Scientist: The target is a LysR family transcriptional regulator from Pseudomonas, possibly just one domain of it.

Target sequence: MKAPNATLDQWRTLYAVIEHGSLEKAADALYRSQSAVSYTLSRLQSQLGVSLLRKSGRRTVLTEAGWPCCPTRTS

Starting minibinder: SREIDELVREFRELARLEGDPNEEESVREFRRYLRGASPAAIPIMMAVAPAQKETMKSLEGMPEEERRENLRLLKDTLMLLAKRFAEMAQ

Predicted complex (target, then binder):
Amino acid sequence: MKAPNATLDQWRTLYAVIEHGSLEKAADALYRSQSAVSYTLSRLQSQLGVSLLRKSGRRTVLTEAGWPCCPTRTS
Amino acid sequence: SREIDELVREFRELARLEGDPNEEESVREFRRYLRGASPAAIPIMMAVAPAQKETMKSLEGMPEEERRENLRLLKDTLMLLAKRFAEMAQ
């Protein structure tokens, strides 16, 4: 089984978001829109089969749950 | 653990290929972070490392300076992930 094929742009984007702790600041540093950054990371997480990031207040942080991310509906 | 040893081996290879002048210190730091992280972080790291290894194949044929910069990106990404997971566990 072949390993997921992630691009250098995807890794660079991930690094920037984790380093800055914020999609907004990472997008600013990368000269890209927040939606483009979010899309890039969504694709990377889908390819890896894990959830890497979540919001915590005003920050974007790593999730401790490394499972495929499908938040269950809160009732 | 076996998973941590495998992750450290992958990180060491990245550091070696990148030419990290402080390879052994970097490897010790990476292992320390993984050992300090929640067990839940290990499956995440085990998904990331093989994907980065696949990305490394795309570096073949690049000019040496460009290849080294991209290897540094991959190495630094693993280290930062491990560091943040260790911080979250405290």
């Amino acid at each position: 089984m072949k390993a997921p094929n992630a691009t250098l742009d995807q890794w660079r984007t991930l690094y920037a978001v984790i380093e800055h702790g914020s999609l907004e600041k990472a997008a600013d540093a990368l000269y890209r829109s927040q939606s483009a950054v979010s899309y890039t990371l969504s694709r990377l997480q889908s390819q890896l089969g894990v959830s890497l990031l979540r919001k915590s207040g005003r920050r974007t942080v790593l999730t401790e749950a490394g499972w495929p991310c499908c938040p269950t509906r809160t009732s | 653990s076996r998973e941590i040893d495998e992750l450290v081996r992958e990180f060491r290879e990245l550091a070696r290929l990148e030419g990290d002048p402080n390879e052994e210190e970097s490897v010790r730091e990476f292992r320390r972070y993984l050992r300090g992280a929640s067990p839940a972080a290990i499956p995440i790291m085990m998904a990331v490392a093989p994907a980065q290894k696949e990305t490394m194949k795309s570096l073949e044929g690049m000019p040496e300076e460009e290849r080294r910069e991209n290897l540094r990106l991959l190495k630094d990404t693993l280290m930062l992930l491990a560091k943040r997971f260790a911080e979250m566990a405290q």

All structures and outcomes here are computed, so every verdict on binding is a prediction rather than a measurement.

Binder residue R68, on helix 4, has no lasting contact with the target. Is R68K a neutral change for binding?

Colleague: Yes, it is predicted to be neutral, so the starting design remains the incumbent. Lysine keeps the positive charge and also finds no steady partner.

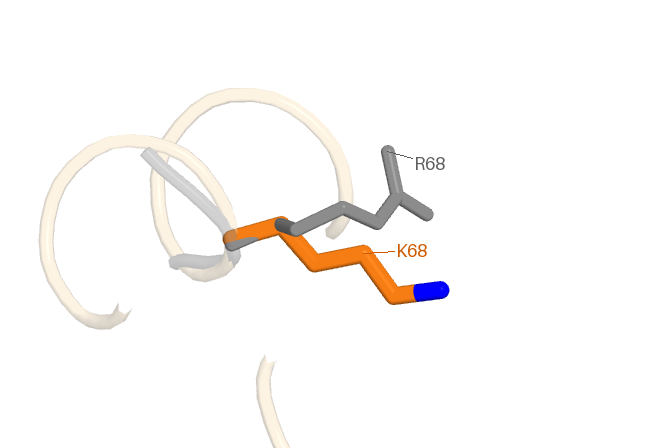
R68K, with no target residue near enough to draw; close-ups show the old side chain in gray, the new in orange and target residues in blue. The close-ups each come from a single predicted structure, whose polar contacts are dashed; the text counts only contacts that most of the models share.

Scientist: The binder's L81, also on helix 4, rests against target I18 and L62. Does binding drop with L81M?

Colleague: No, predicted binding climbs, and this variant becomes the incumbent. M81 lies against L62, though the I18 contact is absent in this model. The contacts don't explain the gain, but flexible, unbranched methionine may fit this hydrophobic patch more comfortably.

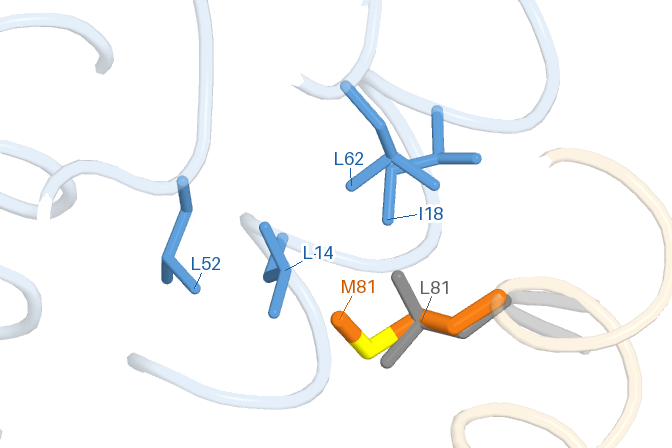
L81M with target L14, I18, L52 and L62.

Scientist: On binder helix 3, E54 touches A3 and P4 in the target's N-terminal loop. How does E54Q compare with the incumbent?

Colleague: It probably matches it, so the swap isn't kept. Glutamine touches the same residues, suggesting that the negative charge is dispensable.

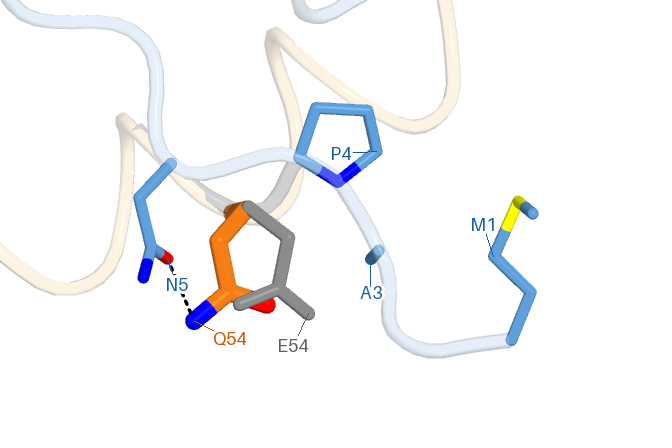
E54Q with target M1, A3, P4 and N5.

Scientist: T77, on binder helix 4, only grazes target W11, L14 and Y15. Is T77W neutral?

Colleague: No, it is predicted to be detrimental and is discarded. W77 presses against target W11, R12 and Y15, and its neighbours shift. Binder Q52 gains a hydrogen bond to Y15, L74 reaches L8 and M81 reaches Y15, but L73 loses W11 and R12, and E54 loses P4. The bulky ring seems to disrupt an existing fit, which the new contacts don't make up for.

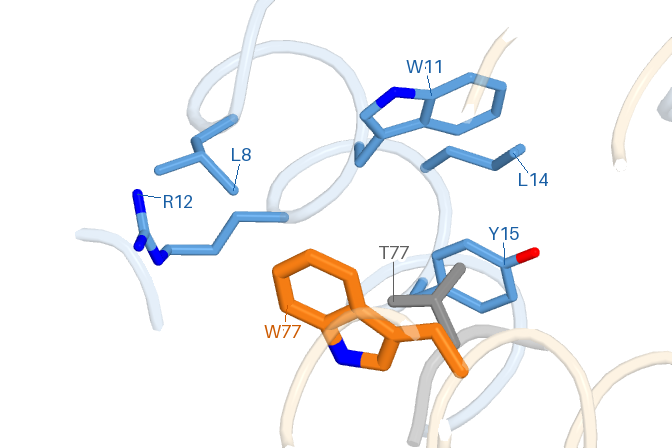
T77W with target L8, W11, R12, L14 and Y15.

Scientist: The binder's P43, early in helix 3, sits against target W67. Does P43R lower binding?

Colleague: No, modelled binding rises, and the incumbent now carries P43R/L81M. Yet R43 has no stable target contact, and binder E54 loses P4, so the contacts offer no explanation. Replacing proline restores a backbone NH and might steady the helix, but that is conjecture.

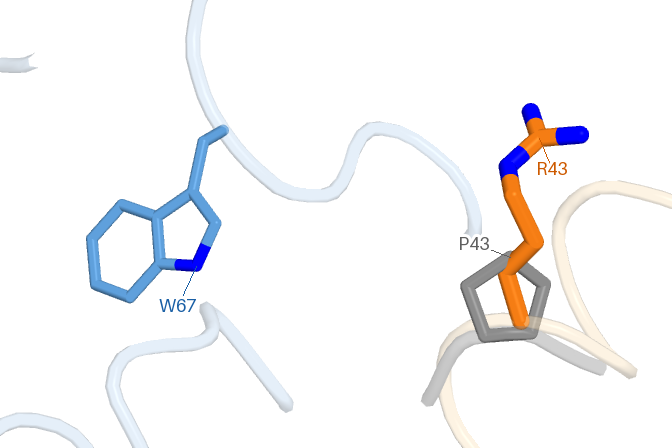
P43R with target W67.

Scientist: That leaves binder E54 touching only target A3. How does E54S compare?

Colleague: It probably performs about as well, and the incumbent stays. Serine trades the A3 contact for a hydrogen bond to target N5, so a short polar side chain apparently serves too.

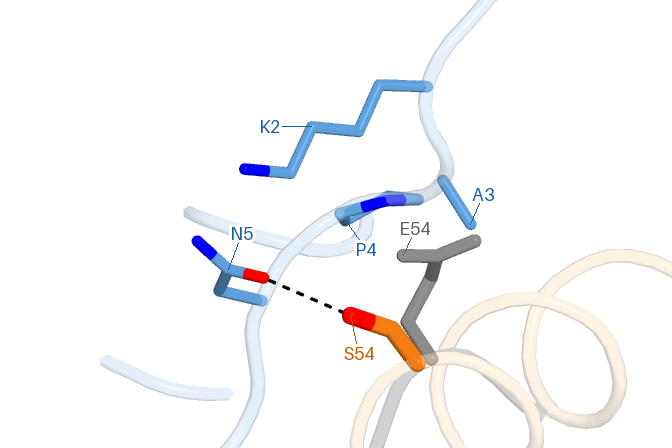
E54S with target K2, A3, P4 and N5.

Scientist: S58, on binder helix 3, has no regular partner on the target. Is S58T neutral?

Colleague: Yes, in the predictions, and it isn't adopted. Threonine just brushes target N5, presumably too lightly to matter.

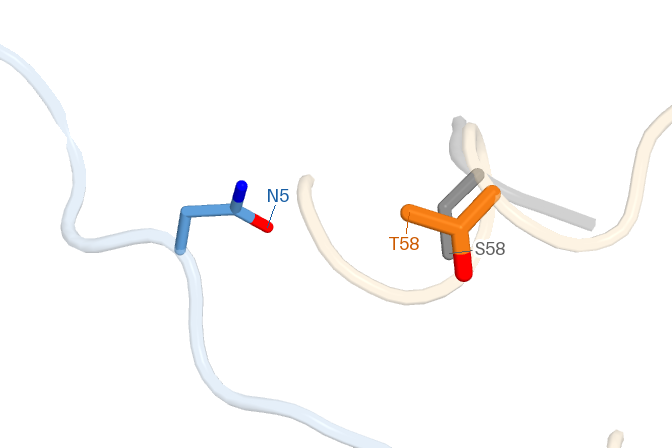
S58T with target N5.

Scientist: Consider binder E54 again, against target A3. Does binding drop with E54L?

Colleague: Yes, predicted binding drops sharply, and the swap is rejected. The variant has no reliable bound pose, so its contacts can't be interpreted. Since glutamate, glutamine and serine all work, this spot may need a polar group, though the size of the loss is unexplained.

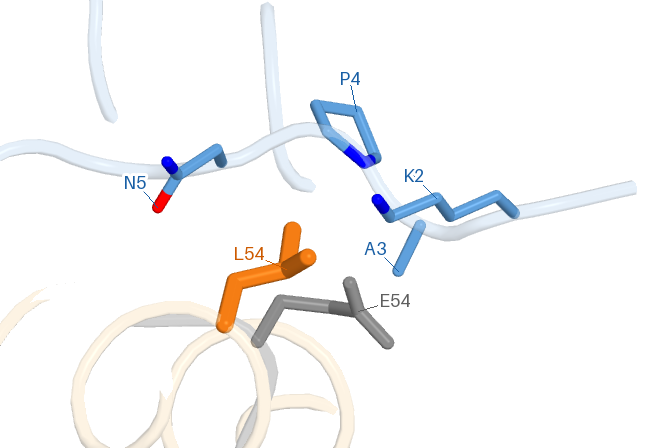
E54L, laid onto the earlier design's pose, with target K2, A3, P4 and N5.

Scientist: A41, on binder helix 3, makes glancing contact with E64 in a target loop. How does A41S fare?

Colleague: It probably ties with the incumbent, which stays. The new hydroxyl forms a hydrogen bond to E64, but such a bond may do little more than replace one to water.

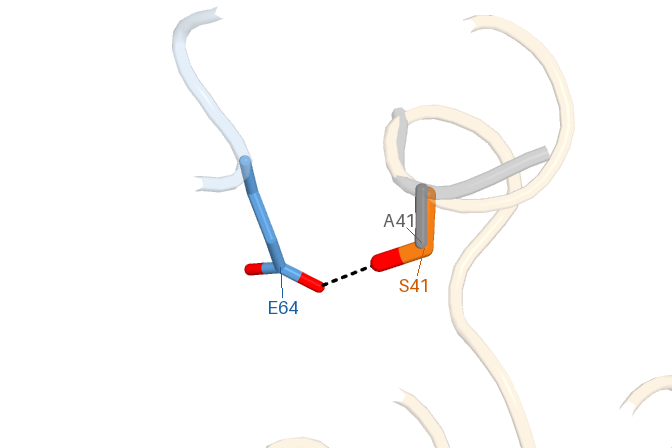
A41S with target E64.

Scientist: The binder's L59, on helix 3, leans on L8 in a target helix. Is L59M neutral?

Colleague: Yes, it is computed to be neutral and isn't retained. Methionine still covers L8, although binder A47 loses target V50. Either hydrophobic side chain seems adequate here.

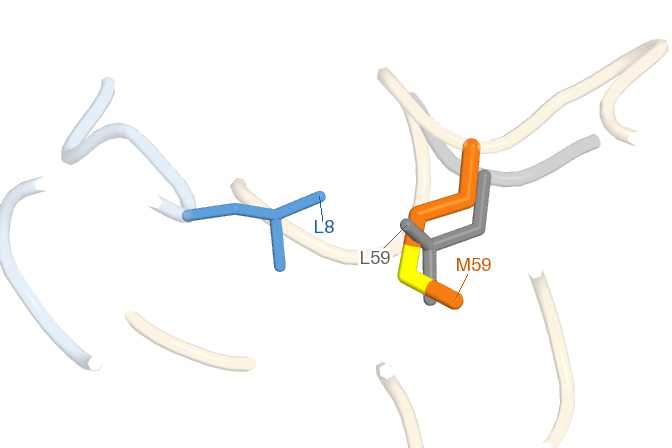
L59M with target L8.

Scientist: L73, on binder helix 4, lies across target W11, R12 and Y15. Does L73V weaken binding?

Colleague: No, predicted binding holds steady, and we keep the incumbent. The shorter valine gives up Y15 but retains W11 and R12. Other binder residues also cover Y15, which may cushion the loss.

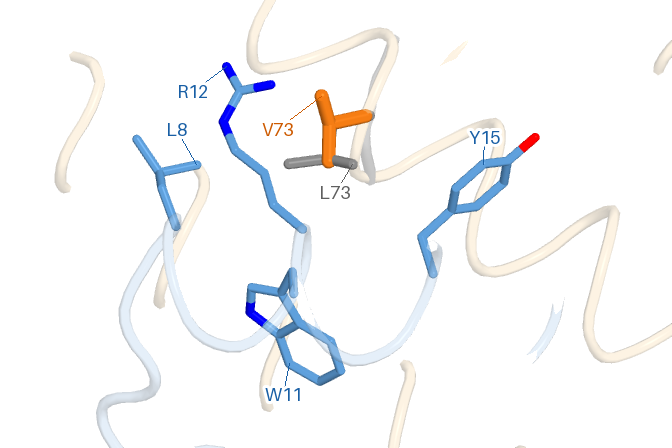
L73V with target L8, W11, R12 and Y15.

Scientist: Binder R84, on helix 4, initially formed hydrogen bonds to the backbone of target I18 and E19, but in the incumbent it only rests on L62. How does R84A compare?

Colleague: It is expected to do about equally well, so nothing changes. Alanine scarcely reaches L62, and binder L73 loses Y15. The long, charged side chain apparently adds little at this stage.

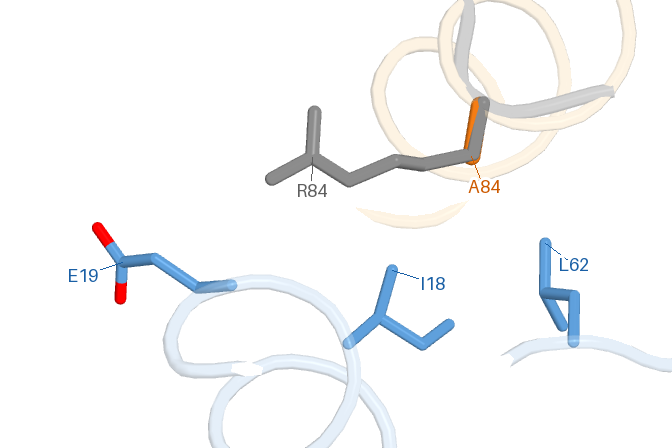
R84A with target I18, E19 and L62.

Scientist: Q52, on binder helix 3, sits against target W11. Is Q52M neutral?

Colleague: Yes, by prediction, and it isn't carried forward. Methionine meets W11 as well. The two side chains are similar in length, so reaching the ring may matter more than polarity.

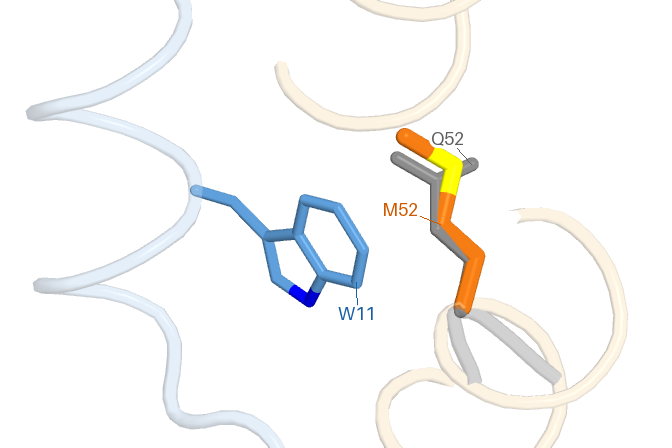
Q52M with target W11.

Scientist: The binder's L80, on helix 4, nestles against Y15, I18 and E19 along a target helix. Does binding drop with L80N?

Colleague: Yes, modelled binding falls, so leucine stays. Asparagine forms a hydrogen bond to E19 but loses the packing against Y15 and I18. That bond probably can't repay the lost hydrophobic burial.

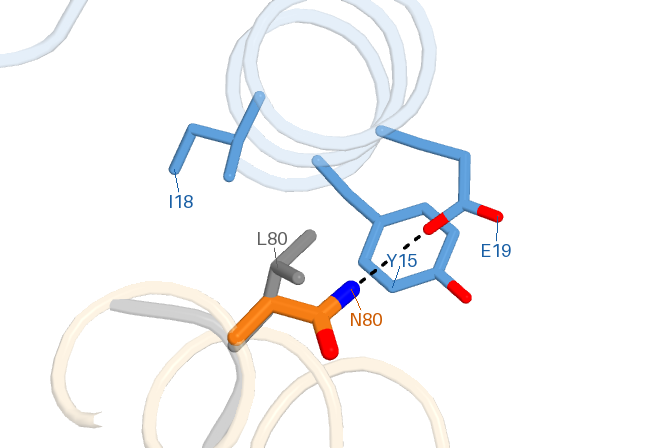
L80N with target Y15, I18 and E19.

Scientist: F85, on binder helix 4, covers L62 in a target strand and nearby E64. How does F85S compare?

Colleague: It probably underperforms the incumbent and is set aside. Serine only skims target G66. Binder M81 and R84 both lose L62, and A47 loses V50, while M88 picks up target P68. The phenyl ring likely supports the whole cluster around L62.

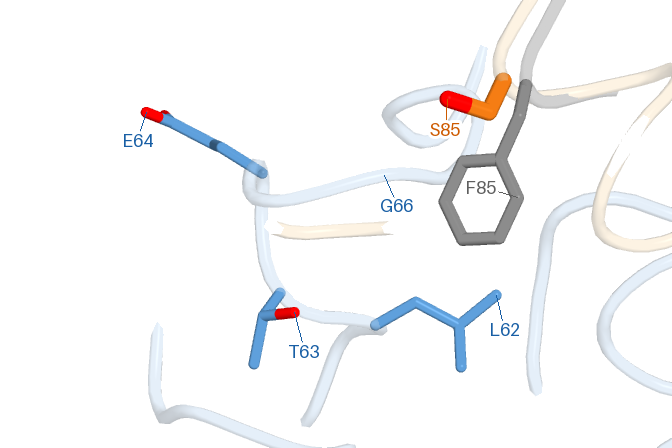
F85S with target L62, T63, E64 and G66.

Scientist: Back to binder S58, which lacks a steady target contact. Is S58G neutral?

Colleague: Yes, the predicted binding is about the same, and serine stays. Glycine has no persistent contact either. It can destabilize helices, but no cost shows here.

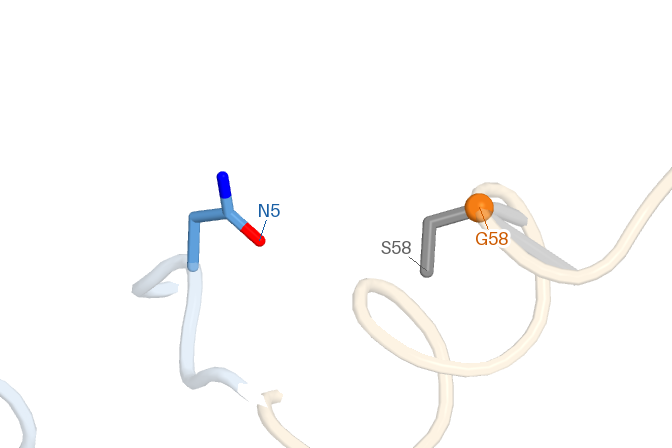
S58G with target N5.

Scientist: And binder L80, against target Y15, I18 and E19: does binding drop with L80Y?

Colleague: Yes, it is predicted to drop, and the incumbent stands. Tyrosine touches the same residues, so the contacts alone don't account for the loss. Taken with asparagine, it suggests that the site prefers leucine's compact, nonpolar shape to either a small amide or a large ring bearing a hydroxyl.

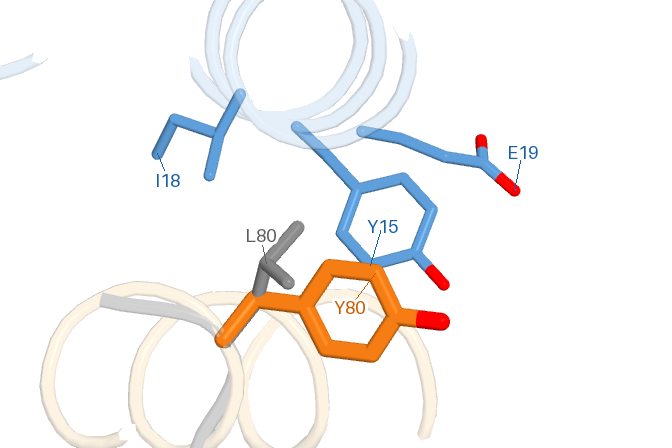
L80Y with target Y15, I18 and E19.

Scientist: Which design comes out best overall?

Colleague: P43R/L81M, which is predicted to bind better than the starting design and has a confidently modelled interface.

Final sequence: SREIDELVREFRELARLEGDPNEEESVREFRRYLRGASPAAIRIMMAVAPAQKETMKSLEGMPEEERRENLRLLKDTLMLMAKRFAEMAQ

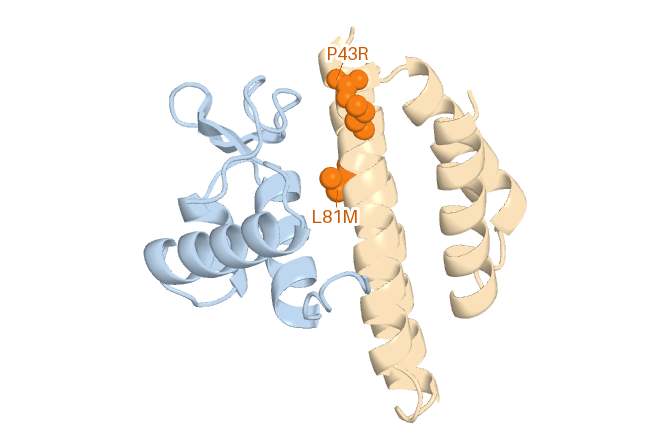
The final complex, with the target in pale blue, the binder in pale orange and the P43R and L81M side chains as orange spheres.

Scientist: What does this target want from a binder?

Colleague: The predictions favor largely hydrophobic packing from binder helices 3 and 4. Target W11 is surrounded by binder V48, A51, Q52, T55, L73 and L74, while T55, L59 and N70 meet target L8. T55 also forms hydrogen bonds to W11 and the backbone of target A6, though it was never varied. Farther along, binder L80 covers target Y15, I18 and E19. Binder M81, F85 and M88 gather on target L62, with M81 also reaching I18 in the final model.

The favored choices on the binder are leucine at 80, methionine at 81, a large hydrophobic group such as phenylalanine at 85, and a polar residue at 54. Arginine beats proline at 43 for reasons that remain unclear. Positions 41, 52, 58, 59, 68, 73 and 84 tolerate the swaps tried, and new hydrogen bonds at 41 and 54 bring no clear predicted gain.

The predictions argue against tryptophan's bulk at 77, asparagine or tyrosine at 80, shrinking 85 to serine and, most strongly, leucine at 54.